Biochemist: How does a small protein grip a helical surface where alanines, methionines and isoleucines lie among charged side chains? That is the problem posed by this bacterial ferritin-like domain-containing protein.

The target sequence is: MKSMEDLFLHGLQDIYMAEKRILQNLPKMAKKVQTSELKQALERHQTETQQQVQRLEEVFKMIGQKPKGIECKAIDGIIGEAQDMMQEIEDEDVRDAAILADAQAVEHYEITRYGTLTAWAKELGHDDAAALLHQTLEEEKRTDEMLSKMAKQKVNKAAA

The starting minibinder is: SSLEAFIRWLERLIERIDKRIAEMKANGDDPAELEFLIAFKEFLKELLEEAEEELENKKKRSKN

This is the structural model for those sequences.
């Protein structure tokens, strides 16, 4: 039977790898974006993600563990396929909409995981780690709200 | 049209996610990753429904 501490560590390792994958992919997405507002949002999120990786490394330190990622094969595979399929899109407005959809889907995943990790950290008495994880949760919620507004605008524009 | 192209992209991606979900269920893979893929698909399906609705509205306006 796995302890709650083991579940928390596994969850941290999972999101750590996910954050590193996101950091690798955000510059590639930003290069392909036509809309300057979306490009700026992705570049800002890249900076936030760098800070979030560092914040996770502090969380690992607080619980006496080395930062280590676990491979997320299924998630990595789908995100990679979505990005490959975007390269086949010649219409720049459609490509921006696809980039937004992919980015927002990833943000929804992060909100769920950081919410769970924050709650587990509190349950385990890791209050300083919980505070850091909560900060990232609020950052991801803000990014998701911004992307949602842009996504509505892109779908409406594509309909015209 | 651009909307039709976006719909096709969403449909193709959802289909690939369904294949991955089926593979994970057959292999007994990590429940957390399976849950993520299901949530990811449901988000895309909501976007697909919105895009299809907008396409229908566009066709109604173009009849006149």
């Amino acid at each position: 039977m796995k302890s709650m501490e083991d579940l928390f560590l596994h969850g941290l390792q999972d999101i750590y790898m996910a954050e590193k994958r996101i950091l690798q992919n955000l510059p590639k997405m930003a290069k392909k974006v036509q809309t300057s507002e979306l490009k700026q949002a992705l570049e800002r999120h890249q900076t936030e993600t760098q800070q979030q990786v560092q914040r996770l490394e502090e969380v690992f330190k607080m619980i006496g563990q080395k930062p280590k990622g676990i491979e997320c094969k299924a998630i990595d595979g789908i995100i990679g396929e979505a990005q490959d399929m975007m390269q086949e899109i010649e219409d720049e407005d459609v490509r921006d909409a696809a980039i937004l959809a992919d980015a927002q889907a990833v943000e929804h995943y992060e909100i769920t995981r950081y919410g769970t990790l924050t709650a587990w950290a509190k349950e385990l008495g890791h209050d300083d780690a919980a505070a850091l994880l909560h900060q990232t949760l609020e950052e991801e919620k803000r990014t998701d709200e911004m992307l949602s507004k842009m996504a509505k605008q892109k779908v409406n524009k594509a309909a015209a | 049209s651009s909307l039709e192209a976006f719909i096709r992209w969403l449909e193709r991606l959802i289909e690939r996610i369904d294949k991955r979900i089926a593979e994970m269920k057959a292999n007994g893979d990590d429940p957390a990753e399976l849950e993520f893929l299901i949530a990811f698909k449901e988000f895309l399906k909501e976007l697909l429904e919105e895009a299809e609705e907008e396409l229908e509205n566009k066709k109604k306006r173009s009849k006149n």

Structural biologist: The binder lays two helices against that surface. Every structure and every effect on binding we discuss is computed, not measured.

Biochemist: We begin with Trp9→Ile. In the binder's first helix, Trp9 rests against the target's Met85, Met86, Ile89 and Ala98.

Structural biologist: That ranks worse, and the variant has no reliably predicted placement on the target. Isoleucine is hydrophobic too, but probably too small to cover the patch that the indole spans.

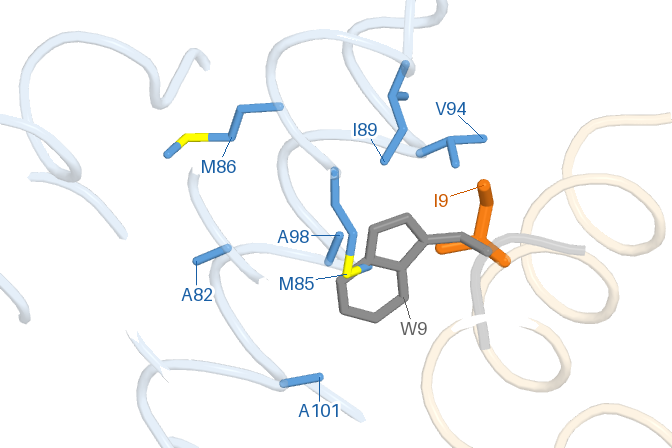
Trp9→Ile near the target's Met85, Met86, Ile89 and Ala98, with the old side chain gray, the new one orange and target residues blue. Only one of the repeated predictions is pictured each time, with dashes for its possible hydrogen bonds; the text follows the consensus of the predictions, so the two can differ.

Biochemist: What about Arg12→Tyr? This first-helix arginine touches the target's Met85 and forms a salt bridge with Glu88.

Structural biologist: Predicted binding is unchanged. Tyrosine keeps the Met85 contact without the salt bridge, so that charge pair seems dispensable. The parent sequence, our best so far, stays as it is.

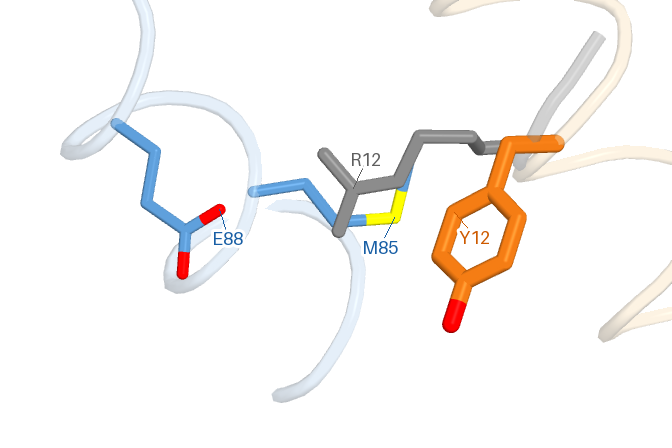
Arg12→Tyr beside the target's Met85 and Glu88.

Biochemist: A turn further along comes Arg16→Val. That arginine also leans on the target's Met85.

Structural biologist: It ranks about the same and is not kept. Valine touches the target's Glu81 instead, while the binder's Arg20 loses its salt bridge to that glutamate. Apparently neither lost contact is critical.

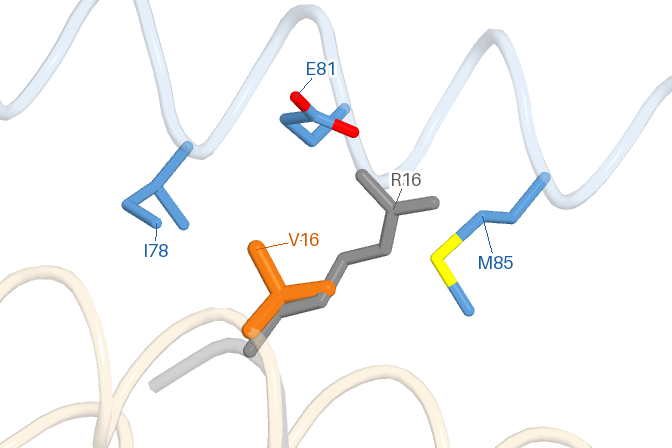
Arg16→Val with the target's Ile78, Glu81 and Met85.

Biochemist: On the second helix, Leu44 only grazes the target's Ala101. What does Leu44→Ala do?

Structural biologist: The ranking holds level, so leucine stays. Alanine makes no consistent target contact, and the binder's Phe43 now reaches Ala101. There was probably little to lose.

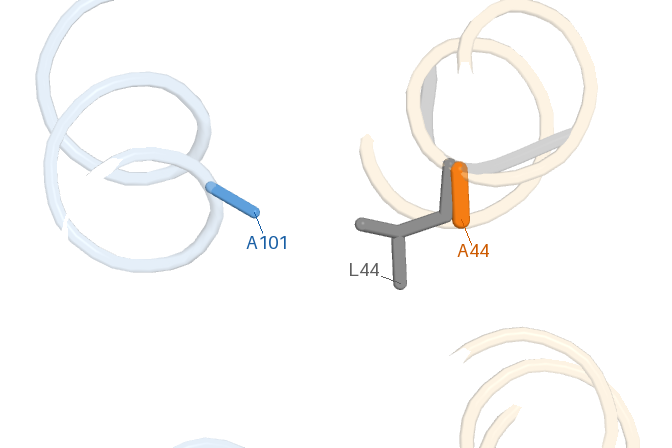
Leu44→Ala near the target's Ala101.

Biochemist: Next is Ala32→Glu, early in the second helix, where alanine just brushes the target's Arg113.

Structural biologist: Predicted binding is improved, and Glu32 enters the parent sequence. It forms a salt bridge with Arg113, plausibly because the longer, acidic side chain can reach the positive charge. Contacts also shift elsewhere, with the binder's Trp9 meeting the target's Ala82, so the bridge may not be the whole explanation.

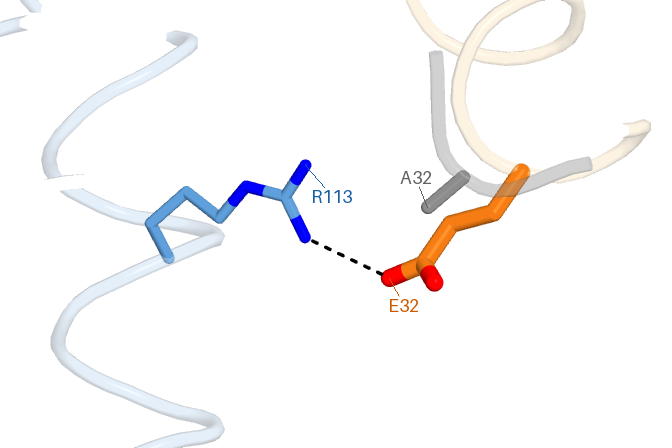
Ala32→Glu beside the target's Arg113.

Biochemist: And Trp9→Phe + Phe40→Val? Trp9 now covers the target's Ala82, Met85, Ile89 and Ala98, while Phe40, in the second helix, lies on Ile78 and Ala105.

Structural biologist: The pair is a poorer predicted binder and is dropped. Phe9 touches Met85, Met86 and Ala98 but misses Ala82 and Ile89. Val40 keeps the old partners and adds the target's His108 and Tyr109, while the binder's Glu32 loses its salt bridge. Smaller side chains may fill these sites less well, but neither substitution can be blamed individually.

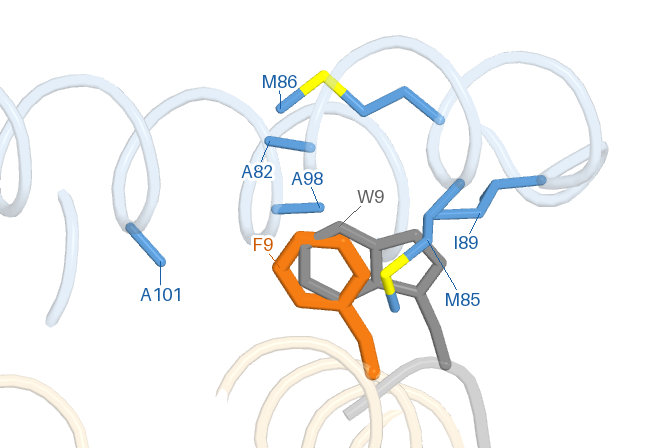
Trp9→Phe with the target's Ala82, Met85, Met86, Ile89 and Ala98.

Biochemist: What happens with Phe6→Leu? That first-helix ring sits on the target's Ala97.

Structural biologist: The modelled interface deteriorates sharply, so phenylalanine remains. Leucine still touches Ala97, but the binder's Trp9 loses Ala82 on the target, and its Leu13 and Ile17 lose Glu81. Perhaps the broad ring sets how the helix lies, though these shifts hardly explain so large a drop.

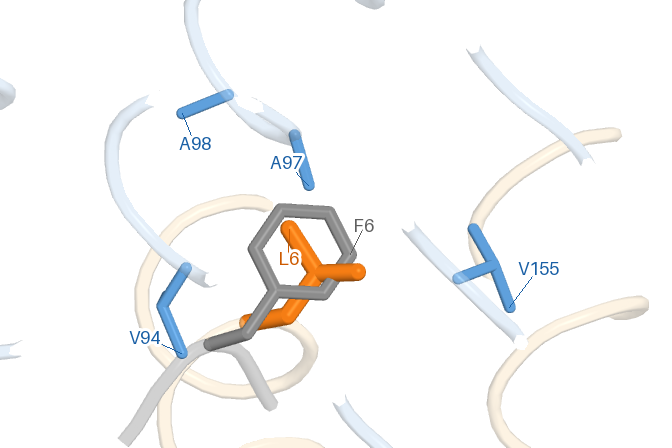
Phe6→Leu among the target's Val94, Ala97, Ala98 and Val155.

Biochemist: At the start of that helix, Ser2 hydrogen-bonds to the target's loop residue Asp91. How does Ser2→Ile fare?

Structural biologist: It is predicted to diminish binding and is set aside. Isoleucine meets the target's Val94 and Ala158, but has no hydroxyl to offer Asp91. The binder's Asp30 also comes close to the target's like-charged Asp14. The new nonpolar contacts seem not to repay those costs.

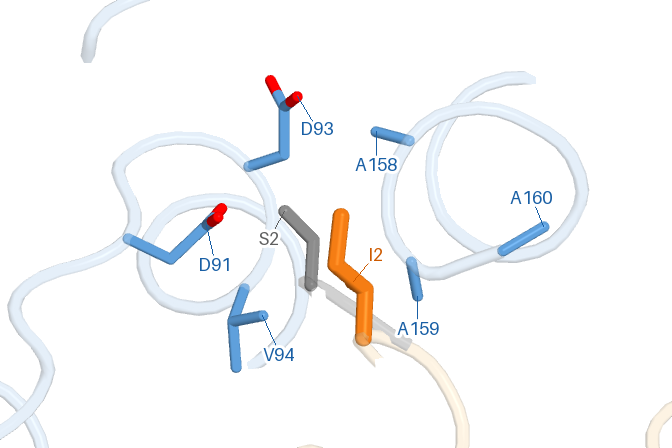
Ser2→Ile near the target's Asp91, Val94 and Ala158.

Biochemist: Now Leu13→Phe + Arg20→Leu, both in the first helix. Leu13 contacts the target's Glu81, Ala82 and Met85, and Arg20 lies against Gly77 and pairs with Glu81.

Structural biologist: This ranks better, and both join the parent sequence. Phe13 has the same partners as the leucine it replaces, and Leu20 stays on Gly77. The salt bridges from binder positions 20 and 32 both disappear. Glycine and alanine leave room on the target's helix that nonpolar bulk may fill well, but the credit belongs to the pair.

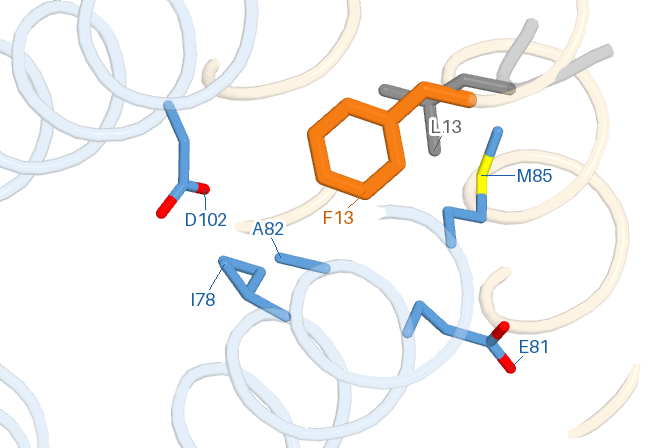
Leu13→Phe against the target's Glu81, Ala82 and Met85.

Biochemist: Consider Trp9→Asp + Leu20→Thr. The tryptophan spans the target's Met85, Met86, Ile89 and Ala98, and the leucine covers Gly77.

Structural biologist: Predicted binding is greatly reduced, with no dependable docked arrangement, and the pair is discarded. Putting a carboxylate on a hydrophobic patch is probably costly, although the polar threonine may contribute too.

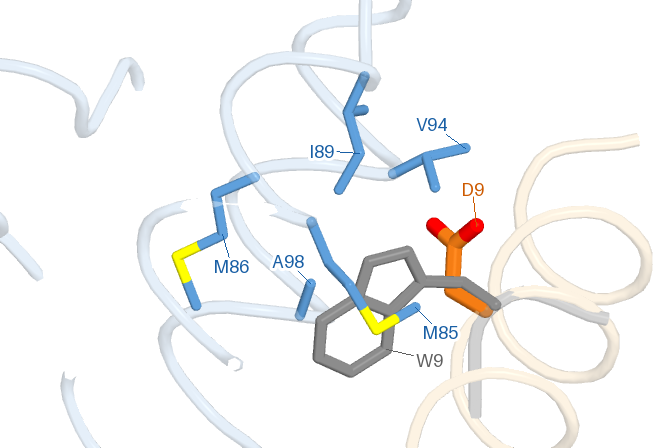
Trp9→Asp, with the variant laid onto the earlier design's pose, near the target's Met85, Met86, Ile89 and Ala98.

Biochemist: What of Leu3→Met + Ile17→Val, also in the first helix? Leu3 touches the target's Ala158 and Ala159, and Ile17 skims Ile78.

Structural biologist: There is no real change in rank, and neither is kept. Met3 contacts the target's Val155 and Ala159, while Val17 has no persistent partner. The binder's Glu32 regains its bridge to Arg113 without a net benefit. Both positions look tolerant of these conservative swaps.

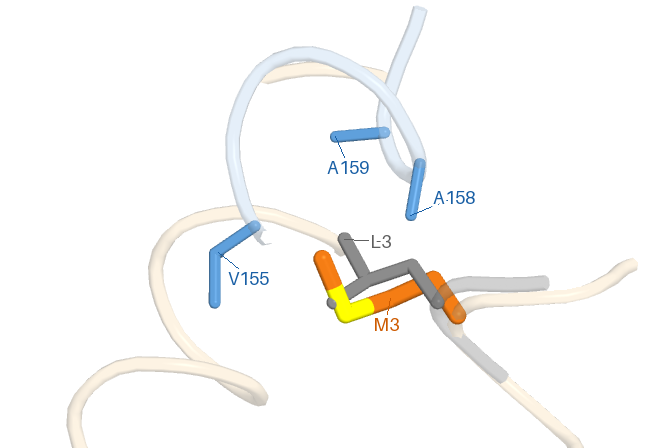
Leu3→Met near the target's Val155, Ala158 and Ala159.

Biochemist: Then Phe36→Ala, in the second helix. The ring presses against the target's Tyr109, Thr112 and Arg113.

Structural biologist: That is predicted to boost binding greatly, and Ala36 goes into the parent sequence. Alanine touches the same residues. Elsewhere, the binder's Trp9 gains a hydrogen bond to the backbone of the target's Met85, and its Met24 reaches Lys73 and Ala74. I infer that the ring was too bulky here, and that removing it lets the binder settle more snugly.

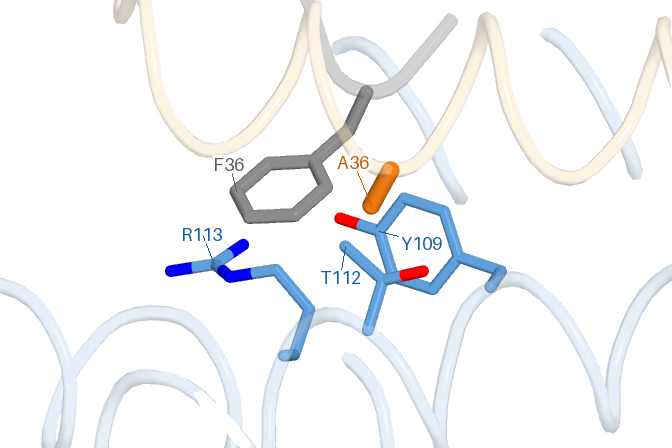
Phe36→Ala facing the target's Tyr109, Thr112 and Arg113.

Biochemist: How about Phe13→Glu + Phe43→Leu? Phe13 sits on the target's Glu81, Ala82 and Met85, and second-helix Phe43 on Gln104, Ala105 and His108.

Structural biologist: It ranks far worse and is not adopted. The prediction gives no trustworthy position for the binder. Glu13 would bring negative charge beside the target's Glu81, and Leu43 offers less surface than a ring. Either or both could be responsible.

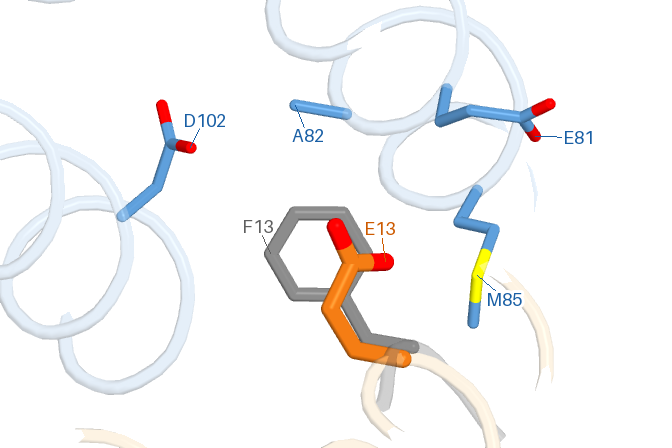
Phe13→Glu, with the variant laid onto the earlier design's pose, near the target's Glu81, Ala82, Met85 and Asp102.

Biochemist: And Phe43→Trp + Glu54→Gln? Phe43 has those same partners, and Glu54, later in the helix, touches the target's Val155 and Ala159.

Structural biologist: This is a much poorer predicted binder, so the parent sequence stands. Trp43 keeps Gln104 and His108, even hydrogen-bonding to the histidine, but loses Ala105. Gln54 retains only Val155, and the binder's Trp9 loses its bond to the target's backbone. The larger ring may disturb the fit, though its effect cannot be separated from removing the charge at 54.

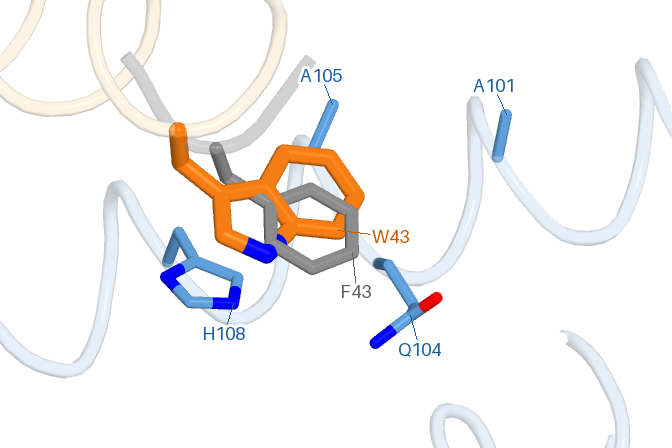
Phe43→Trp beside the target's Gln104, Ala105 and His108.

Biochemist: Take Leu20→Ile + Ala36→Gly. Leu20 covers the target's Gly77, and Ala36 nestles against Tyr109, Thr112 and Arg113.

Structural biologist: Predicted binding stays about where it was, and neither carries forward. Ile20 still covers Gly77, while Gly36 only lightly meets the alanine's partners. That fits the idea that avoiding bulk at 36 matters more than making contact there.

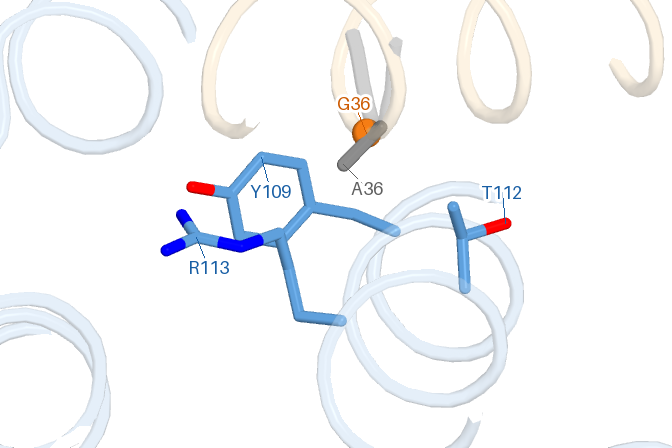
Ala36→Gly facing the target's Tyr109, Thr112 and Arg113.

Biochemist: In the loop between the binder's helices, Asp29 lies against the target's Lys73 and forms a salt bridge with it. What does Asp29→Glu do?

Structural biologist: The modelled interface is no better or worse, so aspartate stays. Glutamate preserves both interactions, presumably because the flexible lysine accommodates either length of acid.

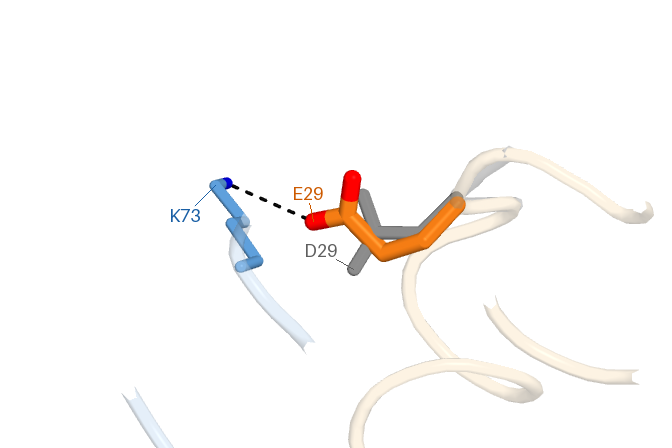
Asp29→Glu beside the target's Lys73.

Biochemist: Which design comes out best across these rounds?

Structural biologist: The one carrying Leu13→Phe + Arg20→Leu + Ala32→Glu + Phe36→Ala. It ranks far better than the start, and its interface is predicted with confidence.

Its sequence is: SSLEAFIRWLERFIERIDKLIAEMKANGDDPEELEALIAFKEFLKELLEEAEEELENKKKRSKN

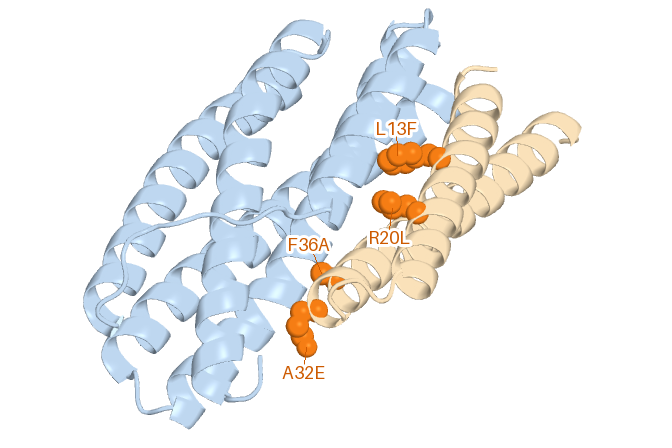
The whole final complex, with the target pale blue, the binder pale orange and the side chains that differ from the start as orange spheres.

Biochemist: So what does this target want from a binder?

Structural biologist: The predictions favor large hydrophobic side chains along the binder's first helix: Phe6 over the target's Ala97 and Ala101, and Trp9 across Met85, Met86, Ile89 and Ala98. Phe13 by Ala82 and Leu20 over Gly77 are supported as a pair. On the second helix, they favor keeping Phe40 against Ile78 and Ala105, and Phe43 against Gln104 and His108, although those were only changed alongside other residues. Binder position 36, facing Tyr109, Thr112 and Arg113, should be small.

Among polar residues, they favor Ser2 by the target's Asp91 and glutamate at binder position 32, though in the best design Glu32 rests on the target's Trp120 rather than pairing with Arg113. Individual salt bridges often seem expendable. The things to avoid are shrinking the binder's rings at 6 and 9, crowding position 36 and, probably, placing acids at 9 or 13.